A phenylalanine on a β-strand sits at the heart of this site on the VRR-NUC domain-containing protein, where both a strand and a helix of a 64-residue minibinder meet its ring. All structures and binding outcomes here come from computation, not measurement.

Target sequence: MTRESTIERADKEATTALGGLSLKFVSPGRANVPDRIKLFPVPPEHQEIVARYFRFAEYKAPNKKPRPGQVREHDRLRAMGFAVDVIDQAP

Starting binder: QSVRRLDVIVTPPNGDHELAESIARLVGAAMRRHLAKLDGAIRSELHVRVEDGKWIGEIILYTN

This is the structural model for those sequences.
């Protein structure tokens, strides 16, 4: 058991406790990258600005709806103040 | 086989394309892994491209 892995787990739990999402990062073919990406809730007064520069988009076939598990993940991201677009029509 | 597609879309702040590409690639890779685990995907892909001045981390998940 290494001190680094214990610290990483503790930080992930602390991030979750603050309403955030800590994701393990794996970047094939790229060295010297961080171990994790952390997303934190965006205060309401900053949400429009963040959405201007950073968004998620889910694509579905016409008349198909997101599955319940997908809706829950979208809602988690939206609750943190991130934009999640569900796109089911061609431009 | 079912296919799910989700994009991480990053507009370069102050025209900083290197930063936007890095964010799309890094967040895309982390989200790909995260969503693949949640969906139980048998295969997943990440493709990074620029379209209309925005960097896109395209995540494709394949499930049975």

That phenylalanine is target F54. The binder's first strand pairs with target residues R55 to Y59, while its helix covers target L23, F25 and I37. Each mutant makes swaps in the reference, the best binder so far, and is compared with it.

## Mutant 1: T11V

Binder loop residue T11 hydrogen-bonds to the backbone of target R52 and Y53 and rests against Y53. What does T11V do?

Prediction: It comes out far behind, with no reliable placement on the target. Valine keeps threonine's shape but lacks its hydroxyl, suggesting that the side-chain bond to target R52 matters.

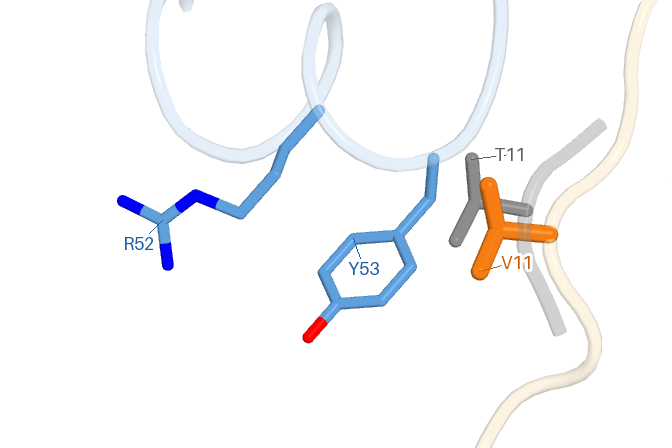
T11V near target R52 and Y53, with the old side chain gray, the new one orange and target residues blue. Throughout, dashed lines are the polar contacts of just the one model drawn; some don't hold up in repeat predictions, and the text doesn't count them.

## Mutant 2: V50F

V50, on the binder's second strand, has no lasting contact with the target. Does V50F matter?

Prediction: The mutant falls behind. F50 also stays off the target, and although binder I9 now touches target R55, the contacts do not explain the loss.

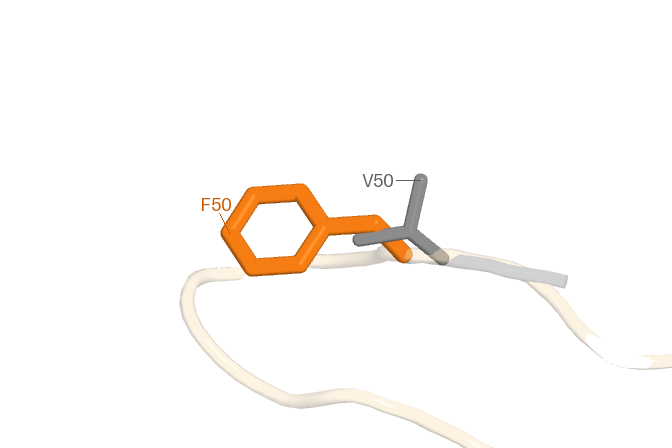
V50F, with no target residue close enough to show.

## Mutant 3: R4Q, V10T, P13T

Binder R4 forms a salt bridge with target E58 and touches Q70. Further along, binder V10 meets target F54, and loop residue P13 meets target Y53. How do R4Q, V10T and P13T fare together?

Prediction: They land far behind, and the docking becomes uncertain. Losing a charge pair or nonpolar packing could each contribute.

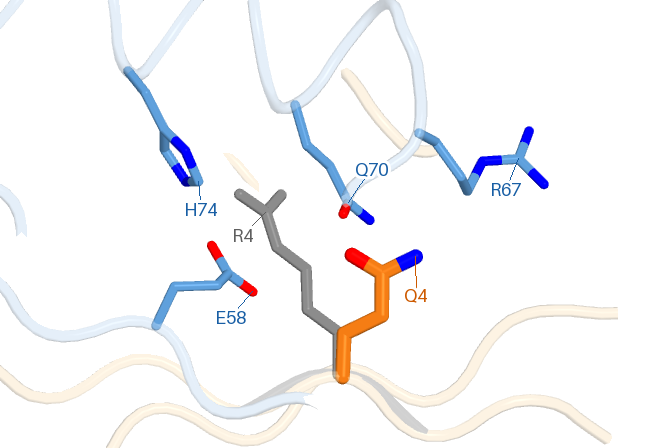
R4Q overlaid on the reference pose, near target E58, R67, Q70 and H74.

## Mutant 4: R4N, R5E, L6Q

On the binder's first strand, R4 and L6 contact target E58, while R5 pairs with target Y59. What follows from R4N, R5E and L6Q?

Prediction: This mutant trails by a wide margin, without a convincing complex. Removing positive charge and adding an acid near target E58 may be responsible, though no swap is isolated.

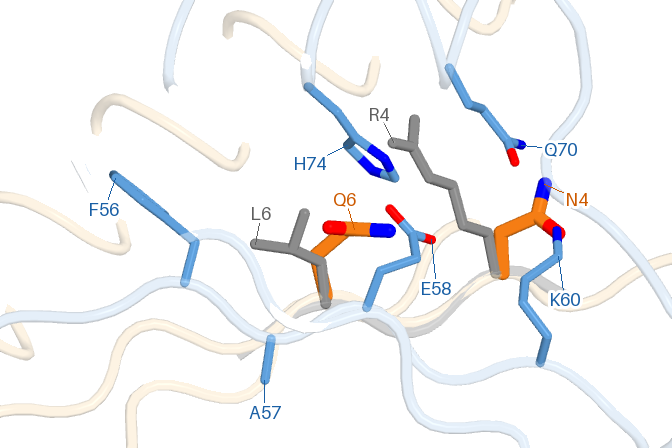
L6Q and R4N on the reference pose, near target F56, E58 and Q70.

## Mutant 5: T11L, L26V, L38A

Binder T11 bonds to target R52 and Y53, and binder helix residues L26 and L38 touch target F25 and E73, respectively. What about T11L, L26V and L38A?

Prediction: The trio comes out far behind, its position unresolved. The missing hydroxyl might suffice, and the shorter helix side chains may also lose packing.

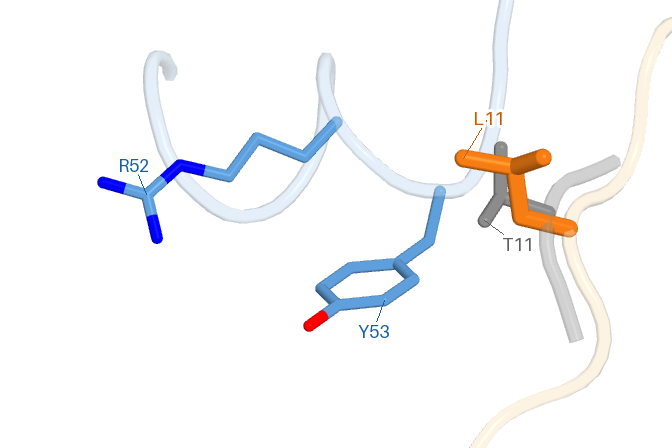
T11L beside target R52 and Y53.

## Mutant 6: T11I

Can T11I, which keeps a branched side chain, stand in for the binder's threonine against target R52 and Y53?

Prediction: It finishes far behind, with no dependable binding mode. Valine, leucine and isoleucine all lack the hydroxyl, so nonpolar bulk seems a poor substitute for this hydrogen bond.

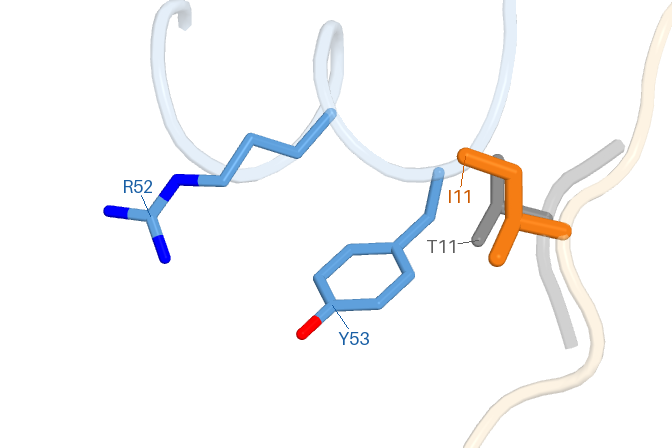
T11I beside target R52 and Y53.

## Mutant 7: R5K, T11V, L26V

Binder R5, T11 and L26 lie against target Y59, Y53 and F25, respectively. How do the chemically modest R5K, T11V and L26V combine?

Prediction: They leave the mutant far behind and without a clear docking. T11V does as much alone, so little can be inferred about the other two.

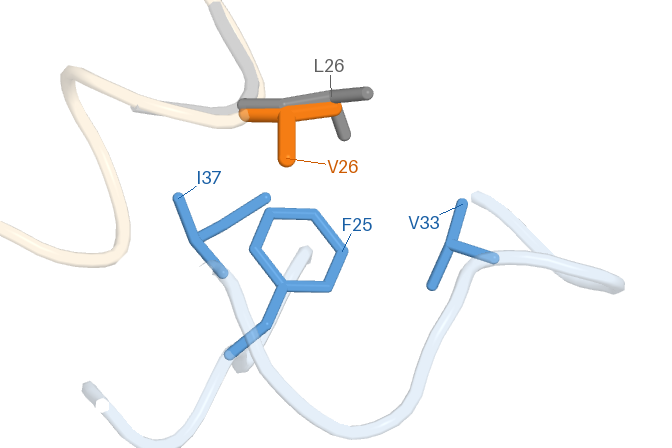
L26V on the reference pose, near target F25, V33 and I37.

## Mutant 8: R5I

Binder R5 shares a backbone hydrogen bond with target Y59 and leans on it. What does R5I, with a strand-favoring side chain, do?

Prediction: It drops far behind, and its placement is doubtful. Isoleucine could make the same backbone bond, so arginine's reach or charge probably matters.

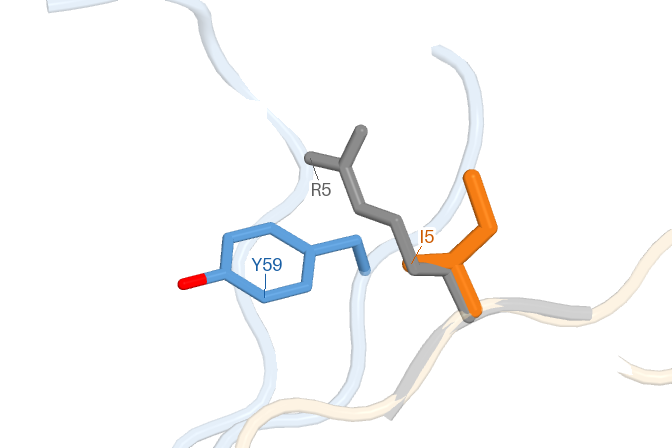
R5I on the reference pose, beside target Y59.

## Mutant 9: L6F, S44E, V50F

Binder L6 touches target E58, while S44 and V50 on the binder's second strand have no steady target partner. Where do L6F, S44E and V50F lead?

Prediction: The mutant comes out ahead, and all three swaps enter the reference. Binder F6 keeps target E58 and adds F56, while binder I9 gains target R55. Aromatic packing is a plausible cause, especially as V50F alone falls behind, but the credit cannot be assigned to one swap.

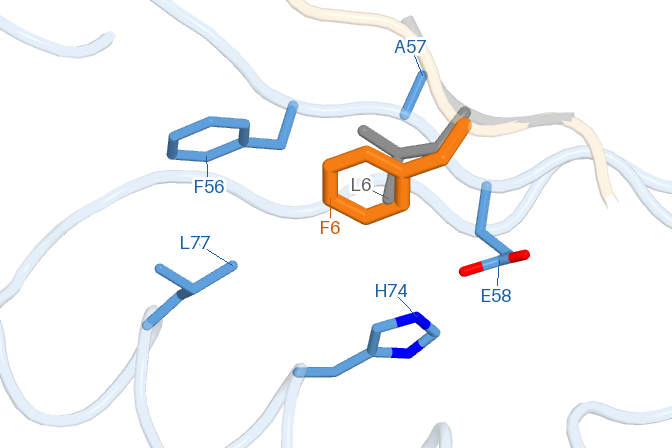
L6F among target F56, E58, H74 and L77.

## Mutant 10: I42V

I42, also on the binder's second strand, makes no regular target contact. What happens when I42V trims one carbon?

Prediction: The result is far behind the new reference. V42 is likewise off the interface, so contacts offer no explanation; the binder's own packing may suffer.

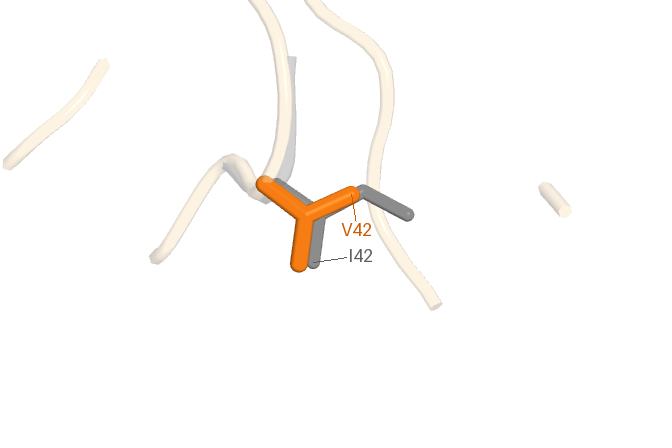
I42V, with the old binder laid onto the new pose and no target residue close enough to show.

## Mutant 11: A30L

Binder A30 faces target L23 and I37 from the helix. How does A30L suit this nonpolar patch?

Prediction: Leucine puts the mutant far behind, with no trustworthy fit. Alanine probably lets the helix lie close, leaving little room for more.

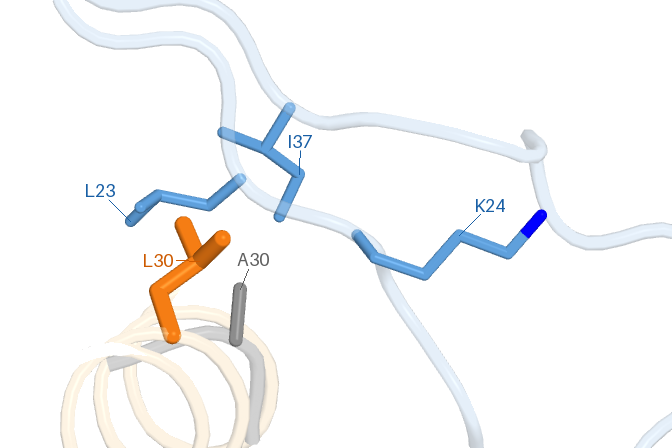
A30L on the reference pose, near target L23, K24 and I37.

## Mutant 12: F6E

Binder F6 rests on target F56 and E58. What does F6E change?

Prediction: It comes out far behind and cannot be placed with confidence. Glutamate likely gives up the ring packing while bringing like charge toward target E58.

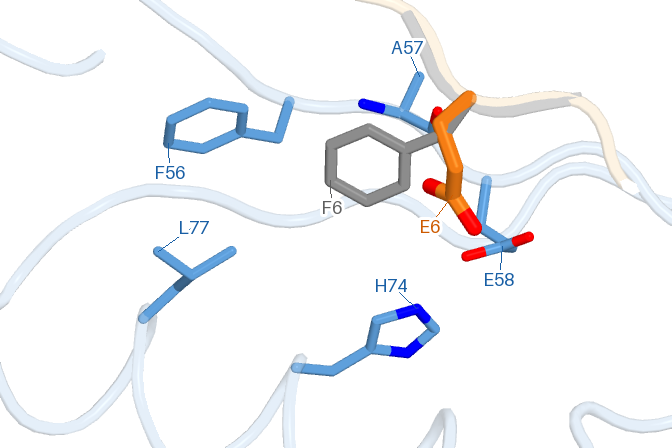
F6E on the reference pose, near target F56, E58, H74 and L77.

## Mutant 13: R25L

Binder helix residue R25 sits close to target R30. How does R25L fare?

Prediction: It moves ahead and becomes the reference. Binder L25 lies against target R30, to which binder S22 now hydrogen-bonds. Binder L26 also reaches target V33, and binder A29 reaches target P28. Removing repulsion between the arginines probably lets the helix settle against this target loop.

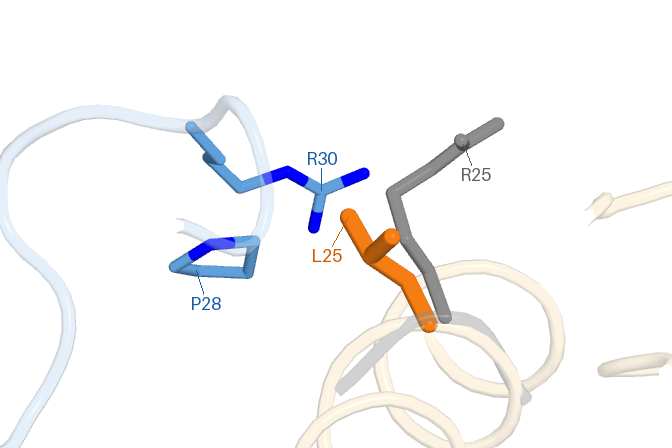
R25L beside target P28 and R30.

## Mutant 14: D7N, L25F, A29G

Binder D7 pairs with the backbone of target A57, and both touches and hydrogen-bonds to target Y59. Binder L25 meets target R30, and binder A29 meets target F25 and P28. What do D7N, L25F and A29G do?

Prediction: The mutant comes out about level, so the reference stays. Binder N7 keeps the pairing and packing but loses the bond to target Y59. Binder F25 contacts target F25 instead of R30, binder G29 only grazes target F25, and binder S22 loses its bond to target R30. New contacts from binder L26 and V27 to target P34 and F56, respectively, may offset these losses.

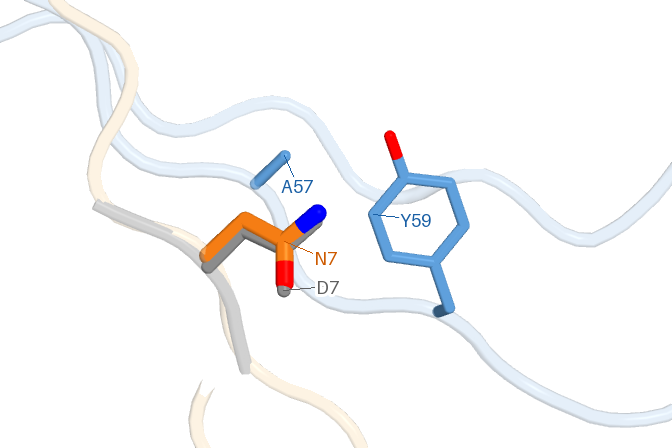
D7N beside target A57 and Y59.

## Mutant 15: R5Y, D7I, S22Q

Binder R5 and D7 both contact target Y59, and binder S22 bonds to target R30. What comes of R5Y, D7I and S22Q?

Prediction: Together they fall far behind, leaving the complex ill-defined. This fits the earlier loss with R5I, although disturbed hydrogen bonds at binder positions 7 and 22 could contribute.

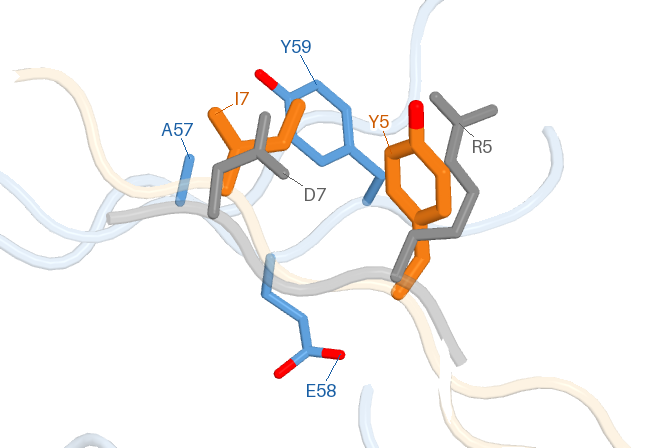
D7I and R5Y on the reference pose, near target A57, E58 and Y59.

## Mutant 16: V8E, A30D, R32A

Binder V8 touches target F54 and F56, binder A30 touches target L23, F25 and I37, and binder R32 bonds to the backbone of target V26. How do V8E, A30D and R32A compare?

Prediction: They end far behind, with no credible arrangement on the target. Burying acids against nonpolar patches is probably costly, and alanine cannot make arginine's side-chain bond.

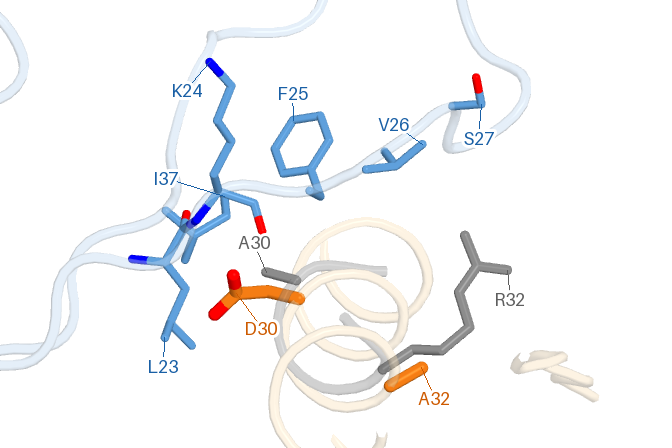
A30D and R32A on the reference pose, near target L23, F25, V26 and I37.

## Mutant 17: V8G

What if V8G removes the binder side chain that lies against target F54 and F56?

Prediction: The mutant comes out far behind, its docking unreliable. Glycine likely leaves a gap over the rings and loosens the pairing strand.

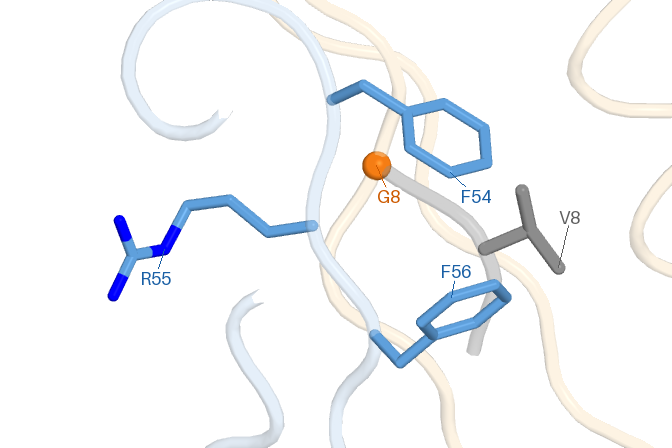
V8G on the reference pose, near target F54, R55 and F56.

## What this target wants

The best design is mutant 13, which carries L6F, R25L, S44E and V50F. It comes out far ahead of the start in the prediction, with a confidently modelled interface.

Final binder: QSVRRFDVIVTPPNGDHELAESIALLVGAAMRRHLAKLDGAIREELHVRFEDGKWIGEIILYTN

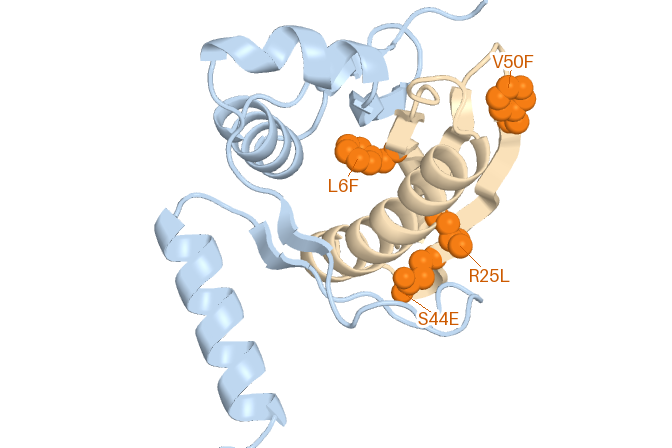
The final complex, with the target pale blue, the binder pale orange and side chains that differ from the start as orange spheres.

The predictions favor a binder strand that pairs with target R55 to Y59 and covers target F54 and F56 with nonpolar side chains, here binder F6, V8 and V10. At one end, they favor keeping binder R4 near target E58 and binder R5 against target Y59. At the other, they favor threonine at position 11, probably for its hydroxyl bond to the backbone of target R52.

On the binder helix, they favor a small alanine at position 30 and leucine over arginine at position 25, beside target R30. Predicted binding suffers with glycine at position 8, bulk at 30, a nonpolar residue at 11, or acids facing the target's nonpolar surface. Positions off the interface also deserve care, since even I42V comes out far behind.